# Fitting an antibody to the ICEBs1 excisionase

How can an antibody grip a surface where positive charges sit among greasy side chains? This site on the ICEBs1 excisionase from Listeria poses that problem, mixing lysines and arginines with nonpolar and aromatic residues across helices and loops. All structures and binding effects described here are computed, not measured.

Target sequence: MKFLNAKEVAGLMGISVSGAYDIIRKLNAELVQKGYRVKSGKVNELYFKKVYGFTDLGEEEHHELRANA

Starting antibody Fv: VH: EVQLVESGPALVKPTQTLTLTCSFSGFSLSTGYIAISWIRQPPGKALEWLALIDILGDPDYITYSSSLKTRLTISKDTSKSQVVLTMTNMDPVDTATYYCARKLIGYDDDNDRLDLWGRGTLVTVSS VL: QPVLTQPPSASGTPGQRVTISCSGSSSNIGSNSVSWYQQVPGTAPKLLIYGNNNRPSGVPDRFSGSKSATSASLAISGLQSEDEADYYCAAEDDDYNDETVFGGGTKLTVL

Predicted structure:
């Protein structure tokens, strides 16, 4: 199981580390509510990529569609 | 100047509930993810992790030792710079020095660590 | 019983290199970084190594760490009398969110 840290989330989203922590908090709250395991200050990579449209097959296409890519 | 200080009773009777307070000072709550963890150490024995609460976590993120989960409750009051641990149904085997420690969450790697420890408080459970 | 296995004691003479082993499993050391804590008798533990081999500010470079598979090692070169202490390894265990598991501790004696 792979987790993204705040720097990795910030890089993927093109945002500040502070903004990455806001995303991590929101996604982990969703995962905990669903009964999944989380790590404080990090986010499950598969869940993050699913929610924000980063997939193995469509990752490059979704990345290009982001306004600030 | 960054400090953690444990406080609570030095002596409790069996079956009583222990309440411990961790008072923290001298570090910024704006520096990202910081958590407070409780660890205990029976005299002459190994460290045992008890619980963790995110200080800047929103929502409130709390974890407990799986073996002690039913006996532990952790809470925070950030306006007072305090974290409180309660442990129910105390037994003589729970005699230990209780520490609170700061956990820094790695922002650019997975290298979380307990980088600052309080001096500890000895709690003796009478027979 | 501690989850991580350490030798209960180690010894050396001033100037010698000593190592302290720490054995775990795939759910802890195998998947997560290792930290080491030094505890001088009568004091609280102090962070010595984190992230397998990183030294926080103020820790001398004669302390080093390594990890291979499910085991970790702390090495102390140029042993000094103030290094006499208990040493604990620690790692998170993936079976329990944010639960830290500790070794049983190694008492290092400087002869």
């Amino acid at each position: 199981m792979k987790f993204l840290n705040a720097k990795e989330v910030a890089g993927l989203m093109g945002i500040s580390v502070s903004g990455a922590y806001d995303i991590i908090r929101k996604l982990n709250a969703e995962l905990v509510q669903k009964g999944y395991r989380v790590k404080s200050g990090k986010v499950n990579e598969l869940y993050f990529k699913k929610v924000y449209g980063f997939t193995d097959l469509g990752e490059e296409e979704h990345h290009e569609l982001r306004a600030n890519a | 100047e960054v400090q953690l200080v444990e406080s609570g009773p030095a002596l409790v009777k069996p079956t009583q509930t222990l309440t411990l307070t961790c008072s923290f000072s001298g570090f910024s709550l704006s520096t990202g993810y910081i958590a407070i963890s409780w660890i205990r150490q029976p005299p002459g024995k190994a460290l045992e992790w008890l619980a963790l609460i995110d200080i800047l976590g929103d929502p409130d993120y709390i974890t407990y030792s799986s073996s002690l989960k039913t006996r532990l409750t952790i809470s925070k009051d950030t306006s007072k710079s305090q974290v409180v641990l309660t442990m129910t149904n105390m037994d003589p085997v729970d005699t230990a020095t209780y520490y609170c420690a700061r956990k820094l969450i790695g922002y650019d790697d997975d290298n979380d660590r307990l980088d600052l420890w309080g001096r500890g408080t000895l709690v003796t459970v009478s027979s | 019983q501690p989850v991580l296995t350490q030798p209960p004691s180690a010894s050396g003479t001033p100037g010698q290199r000593v190592t302290i082993s720490c054995s775990g499993s795939s759910s802890n050391i195998g998947s997560n970084s290792v930290s080491w804590y030094q505890q001088v008798p009568g004091t609280a533990p102090k962070l010595l190594i984190y992230g397998n081999n990183n030294r926080p500010s103020g820790v001398p470079d004669r302390f080093s760490g390594s990890k291979s598979a499910t085991s970790a090692s702390l090495a102390i070169s140029g042993l000094q009398s103030e290094d006499e202490a208990d040493y604990y390894c620690a790692a998170e265990d993936d079976d329990y969110n944010d639960e830290t598991v500790f070794g049983g501790g190694t008492k290092l004696t400087v002869l």

Numbering is sequential along each chain. Antibody residues are marked heavy or light, and unmarked residues belong to the target. At the start, heavy CDR-H3 reaches from Asn5 and Lys7 to Lys42, CDR-H1 and CDR-H2 meet Tyr21, Ala29 and Val38, and the light chain holds Arg37 and Lys39. Each variant is built from and compared with the reference, the best design so far.

## 1. Heavy 107

Is leucine in place of heavy Tyr107 a predicted upgrade? No, it is a downgrade. The tyrosine rests against Lys7 and Val17 while its backbone hydrogen-bonds with Ala6 and Lys7. With leucine, the antibody cannot be placed reliably. A shorter, branched side chain may support this backbone pairing less well.

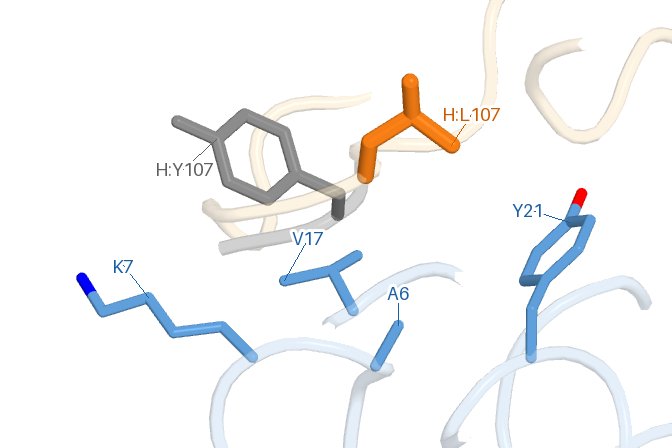
Leucine in place of heavy Tyr107 near Ala6, Lys7, Val17 and Tyr21, with the old side chain gray, the new one orange and target residues blue. Dashes in these pictures mark polar contacts in a single prediction; only those that persist from model to model count as bonds in the text.

## 2. Heavy 109

Weaker or stronger in the prediction: glutamine in place of heavy Asp109? Weaker. The aspartate only grazes Asn5 and Lys42, and the variant's position is uncertain. Negative charge may help near this lysine-rich surface even without close contact.

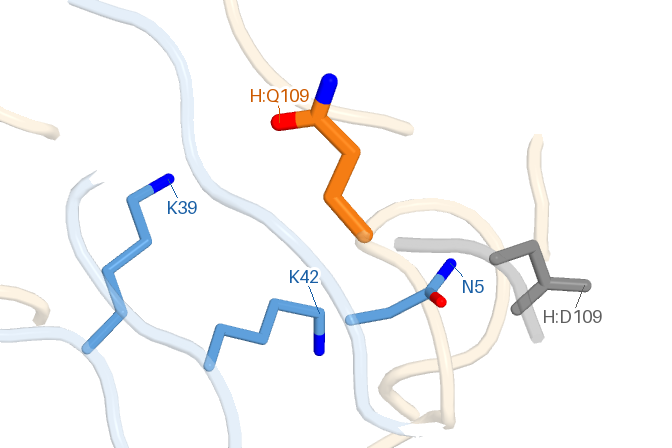
Glutamine in place of heavy Asp109, laid onto the earlier design's pose, with Asn5, Lys39 and Lys42.

## 3. Light 98

Is phenylalanine in place of light Asp98 predicted to bind better, worse or the same? Far better. The aspartate in CDR-L3 hardly reaches Lys39 and Ser40, whereas the ring lies against Phe3, Val38 and Lys39. It probably buries a nonpolar patch, which can include the lysine's hydrocarbon stem. This variant becomes the reference.

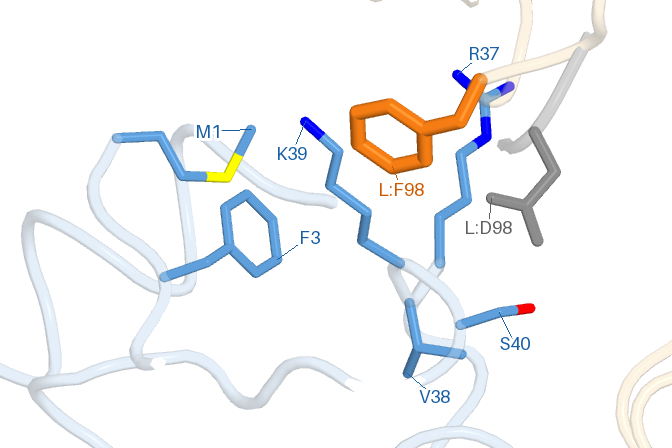
Phenylalanine in place of light Asp98, with Phe3, Val38, Lys39 and neighbours.

## 4. Heavy 33

Does arginine in place of heavy Tyr33 upgrade predicted binding? No, it downgrades it. The CDR-H1 tyrosine touches Tyr21, Arg25, Ser40 and Gly41. Arginine keeps Tyr21 and hydrogen-bonds to Ser18 but gives up the rest, apparently a poor trade in this reference.

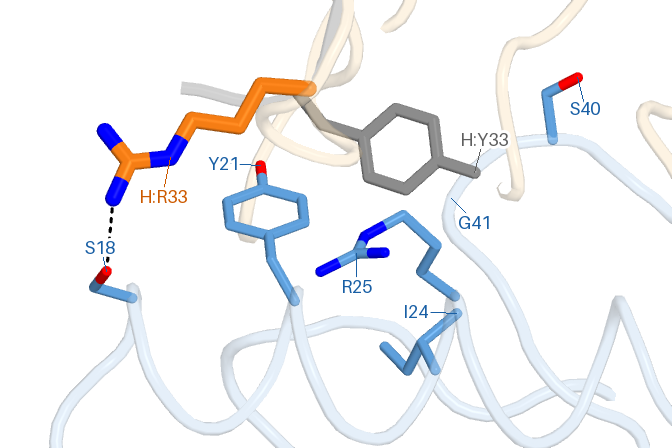
Arginine in place of heavy Tyr33, with Ser18, Tyr21, Arg25, Ser40 and neighbours.

## 5. Heavy 104, 106 and 107

Is binding expected to be weaker or stronger with phenylalanine in place of heavy Leu104, aspartate in place of heavy Gly106 and glutamate in place of heavy Tyr107? Weaker. Neither residue at heavy 104 holds a steady contact. Heavy Asp106 gains a backbone hydrogen bond to Lys42, and heavy Glu107 keeps the backbone pairing while trading side-chain contact with Lys7 for Tyr21.

Heavy Asp108 gains a salt bridge to Lys7 and a backbone bond to Asn5, but heavy Asp54 loses its bond to Ser40. No single substitution can be blamed.

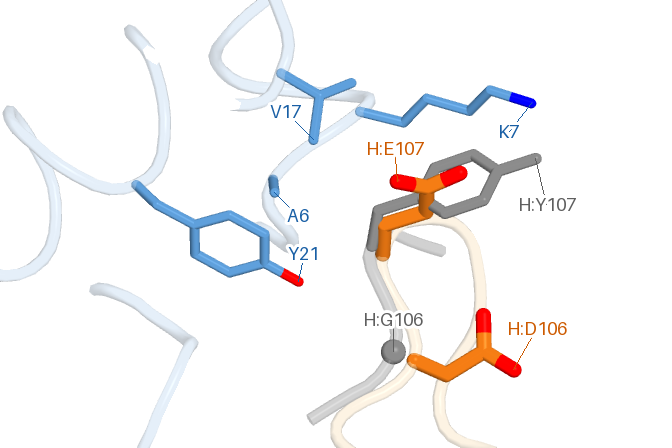
Glutamate in place of heavy Tyr107 and aspartate in place of heavy Gly106, with Ala6, Lys7, Val17 and Tyr21.

## 6. Heavy 54 and 106, light 97

Is predicted binding better, worse or the same with asparagine in place of heavy Asp54, alanine in place of heavy Gly106 and leucine in place of light Asn97? Far worse. No dependable arrangement emerges. In the reference, heavy Asp54 hydrogen-bonds to Ser40 and light Asn97 to Arg37. Leucine's side chain cannot make such a bond, though the substitutions' effects are not separable.

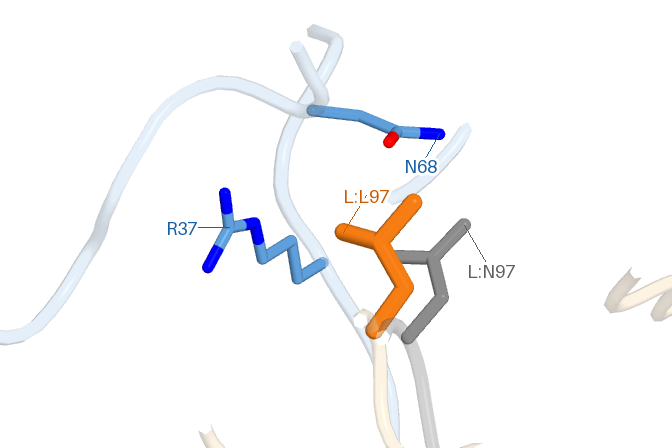
Leucine in place of light Asn97, with Arg37 and Asn68.

## 7. Heavy 106, light 98 and 100

Is it a predicted upgrade to put aspartate in place of heavy Gly106, aspartate in place of light Phe98 and tryptophan in place of light Thr100? No, it is a large downgrade. The model cannot settle how the partners meet. Losing the ring against Phe3, Val38 and Lys39 plausibly contributes, given variant 3. Light Thr100 has no steady contact to lose, and tryptophan's effect is unknown.

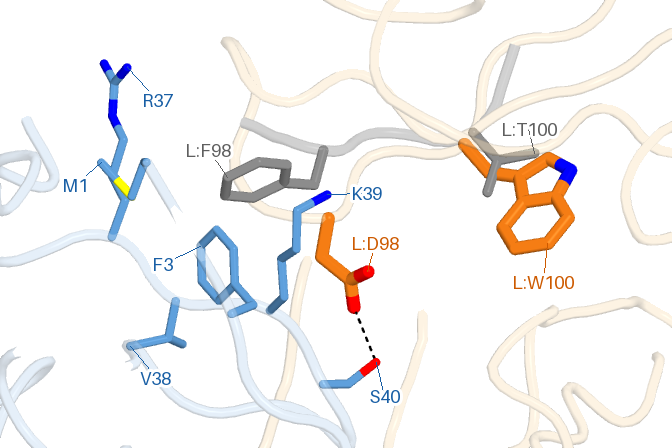
Aspartate in place of light Phe98 and tryptophan in place of light Thr100, with Phe3, Val38, Lys39 and neighbours.

## 8. Heavy 106

Weaker or stronger, as modelled: aspartate in place of heavy Gly106 alone? Much weaker. Both residues merely brush Tyr21 and Lys42. Heavy Asp108 even gains a backbone bond to Asn5, and heavy Asp110 a salt bridge to Lys42, so the contacts do not explain the loss.

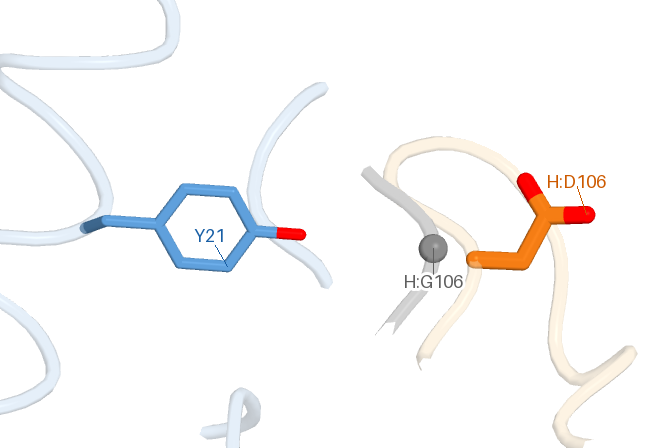
Aspartate in place of heavy Gly106, with Tyr21.

## 9. Heavy 33

Does leucine in place of heavy Tyr33 make predicted binding better, worse or the same? Far worse. The complex has no trustworthy geometry. Leucine may lack the reach and flat face that let tyrosine, and arginine too, lie against Tyr21.

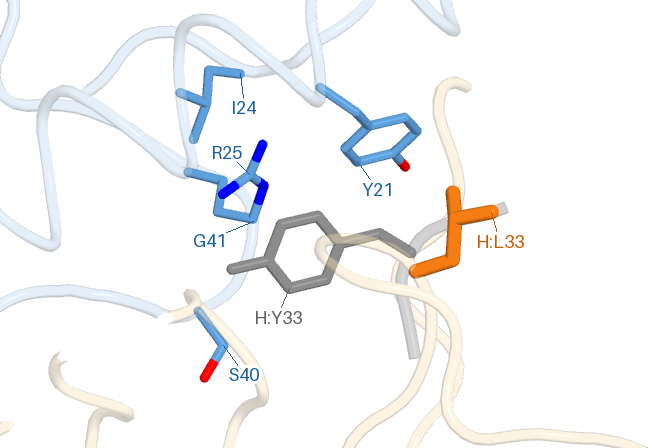
Leucine in place of heavy Tyr33, with Tyr21, Arg25, Ser40 and neighbours.

## 10. Heavy 34

Is asparagine in place of heavy Ile34 an expected upgrade? No, it is a large downgrade. The isoleucine makes no lasting target contact, yet the variant cannot be positioned with confidence. Its nonpolar bulk may brace CDR-H1 from within.

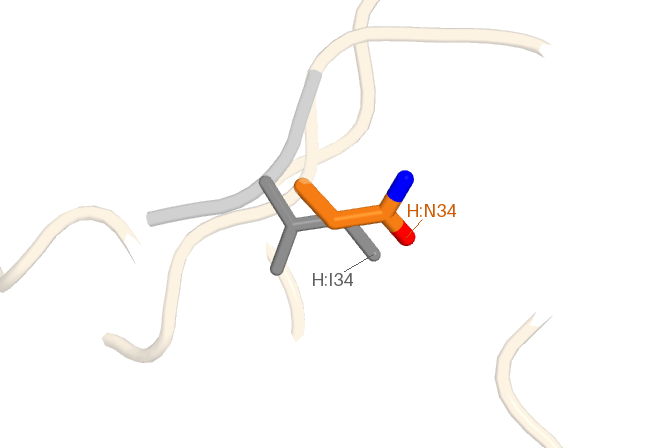
Asparagine in place of heavy Ile34, with no target residue close enough to be drawn.

## 11. Heavy 108

Does the prediction come out weaker or stronger with asparagine in place of heavy Asp108? Weaker. Both side chains lie against Lys7, and heavy Tyr61 adds contact with Ser40. Since the shape hardly changes, lost attraction to the lysine is the likely cost.

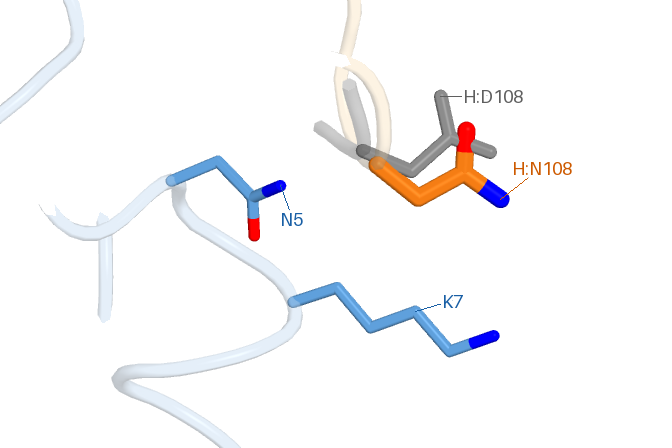
Asparagine in place of heavy Asp108, with Asn5 and Lys7.

## 12. Heavy 109

Better, worse or the same for computed binding: serine in place of heavy Asp109? Worse. Aspartate skims Asn5, and serine skims both Asn5 and Lys42. Heavy Tyr61 gains contact with Ser40 while heavy Asp54 loses its bond there. Two neutral replacements of different sizes have now fallen short, suggesting that the charge matters.

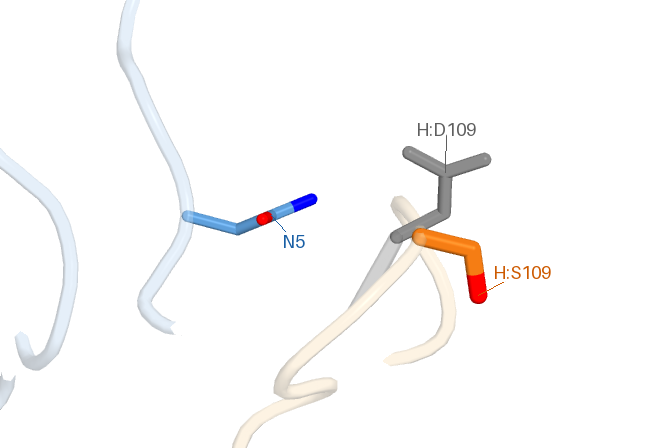
Serine in place of heavy Asp109, with Asn5.

## 13. Heavy 107

Does methionine in place of heavy Tyr107 give a predicted upgrade? No, a downgrade. Methionine touches Val17 and Tyr21, and heavy Tyr61 picks up Ser40. However, the backbone bond with Ala6 and the side-chain contact with Lys7 disappear, leaving the backbone bond with Lys7. Together with the leucine result, this suggests that nonpolar bulk cannot stand in for the tyrosine ring.

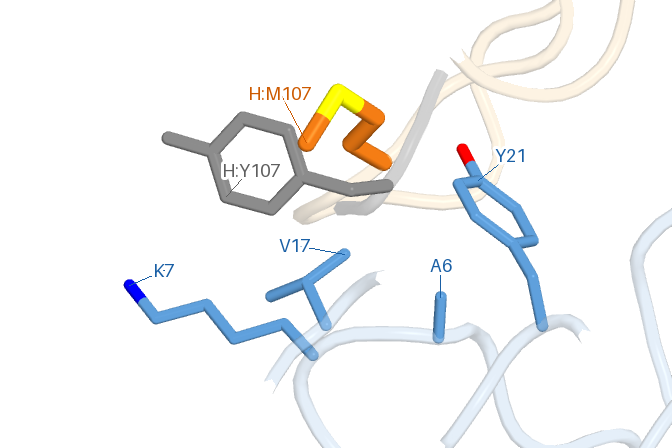
Methionine in place of heavy Tyr107, with Ala6, Lys7, Val17 and Tyr21.

## 14. Heavy 33, 61 and 106

Is modelled binding weaker or stronger with arginine in place of heavy Tyr33, leucine in place of heavy Tyr61 and aspartate in place of heavy Gly106? Much stronger. Heavy Arg33 retains only Tyr21. Heavy Leu61 keeps contact with Val32 and Val38 but loses tyrosine's hydrogen bond to the Val38 backbone. Heavy Asp106 forms a backbone bond to Lys42.

CDR-H3 also rearranges. Heavy Tyr107 leaves Val17 and its backbone bond with Lys7 to meet Ile24 and Gly41, heavy Ile105 releases Gly41, and heavy Asp108 gains a backbone bond to Asn5. The tyrosine may be moving into room vacated at heavy 33.

Two of these substitutions lower predicted binding on their own, and the leucine is never tried alone, so the credit belongs to the combination. All three enter the reference.

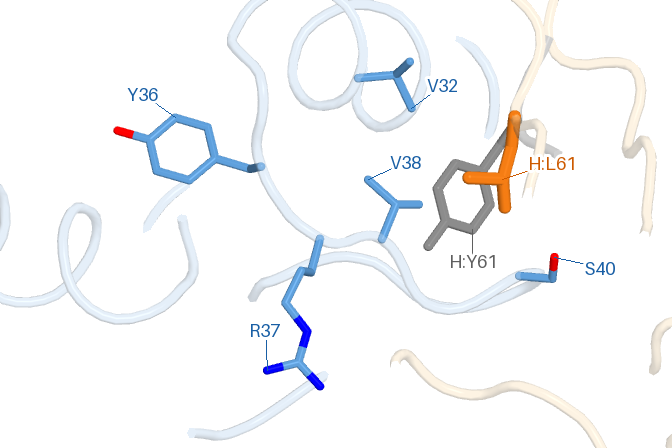
Leucine in place of heavy Tyr61, with Val32, Val38, Ser40 and neighbours.

## 15. Light 94

Is glutamate in place of light Asp94 predicted to be better, worse or the same? Better. The backbone bond to Arg37 stays, while the salt bridge to Lys39 passes from light 94 to light Glu92. The longer side chain may allow a more favorable arrangement of charges, though the contacts do not establish this. The substitution joins the reference.

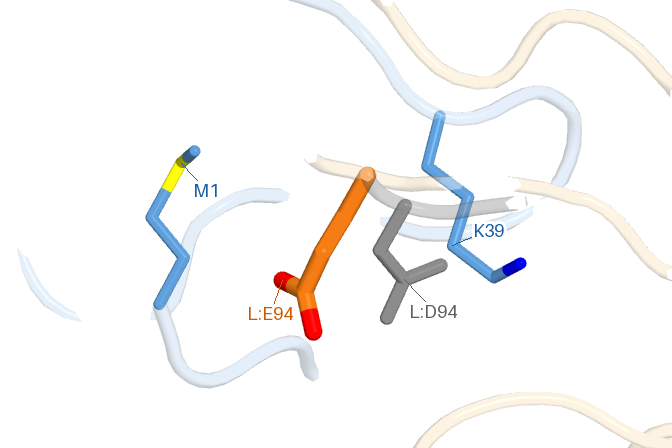
Glutamate in place of light Asp94, with Met1 and Lys39.

## 16. Heavy 56

Is phenylalanine in place of heavy Leu56 an upgrade in the model? No, it is a large downgrade. The CDR-H2 leucine sits against Asn28 and Ala29, and the variant finds no convincing placement. A larger, rigid ring may crowd this helix face.

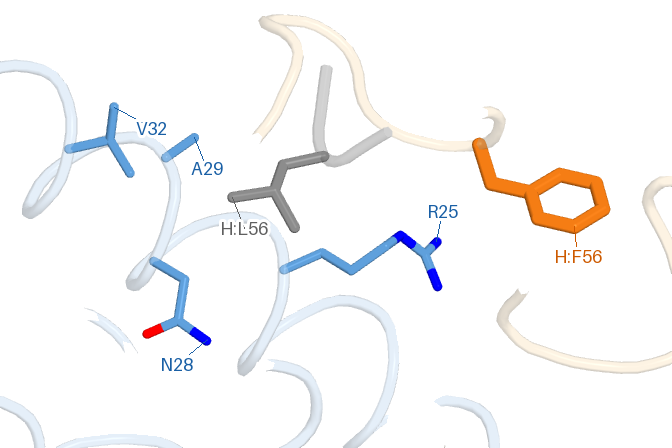
Phenylalanine in place of heavy Leu56, laid onto the earlier design's pose, with Arg25, Asn28, Ala29 and Val32.

## 17. Heavy 60 and 110, light 97

Weaker or stronger, by prediction: asparagine in place of heavy Asp60, alanine in place of heavy Asp110 and serine in place of light Asn97? Much weaker. The binding geometry is unresolved. In the reference, the two aspartates make only glancing contact with Val32 and Lys39, respectively, and light Asn97 leans on Arg37. Lost negative charge or reduced contact with Arg37 could each contribute.

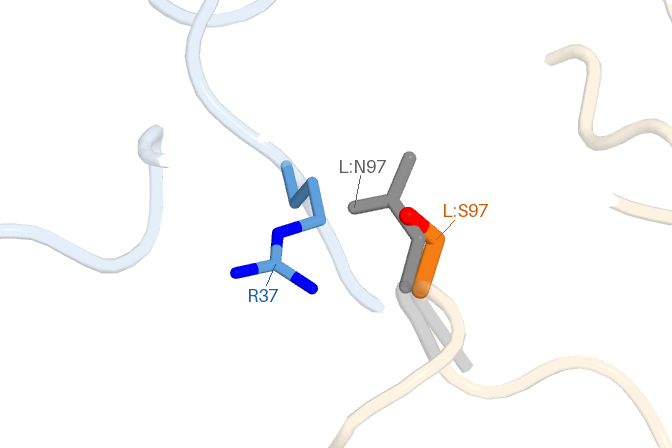
Serine in place of light Asn97, with Arg37.

## What the target asks of a binder

Variant 15 is the best overall, with a confidently modelled interface and far better predicted binding than the start. It carries heavy Arg33, heavy Leu61, heavy Asp106, light Glu94 and light Phe98.

Final antibody: VH: EVQLVESGPALVKPTQTLTLTCSFSGFSLSTGRIAISWIRQPPGKALEWLALIDILGDPDLITYSSSLKTRLTISKDTSKSQVVLTMTNMDPVDTATYYCARKLIDYDDDNDRLDLWGRGTLVTVSS VL: QPVLTQPPSASGTPGQRVTISCSGSSSNIGSNSVSWYQQVPGTAPKLLIYGNNNRPSGVPDRFSGSKSATSASLAISGLQSEDEADYYCAAEDEDYNFETVFGGGTKLTVL

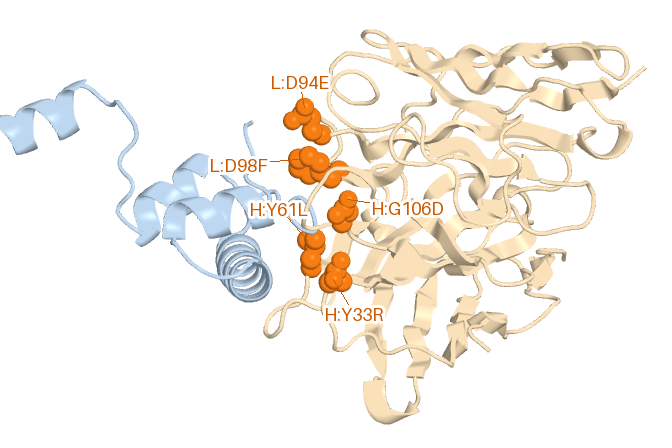
The whole final complex, with the target pale blue, the binder pale orange and side chains that differ from the start as orange spheres.

The predictions favor aromatic rings at two places: light Phe98 against Phe3, Val38 and Lys39, and heavy Tyr107 against Tyr21, Ile24, Arg25 and Gly41. Compact nonpolar residues, heavy Leu56, heavy Pro59 and heavy Leu61, cover the surface around Ala29, Val32 and Val38.

They also favor acidic and polar partners around these contacts. Heavy Asp108 lies by Lys7, heavy Asp109 by Lys42, and light Glu92 pairs with Lys39, with glutamate preferred at light 94. Heavy Asp54 and light Asn97 meet Ser40 and Arg37, though neither is tested alone. Heavy Arg33 and heavy Asp106 are favored only as a set with heavy Leu61.

The predictions argue against neutralizing heavy Asp108 or heavy Asp109, replacing heavy Tyr107, and putting leucine at heavy 33, phenylalanine at heavy 56 or asparagine at heavy 34.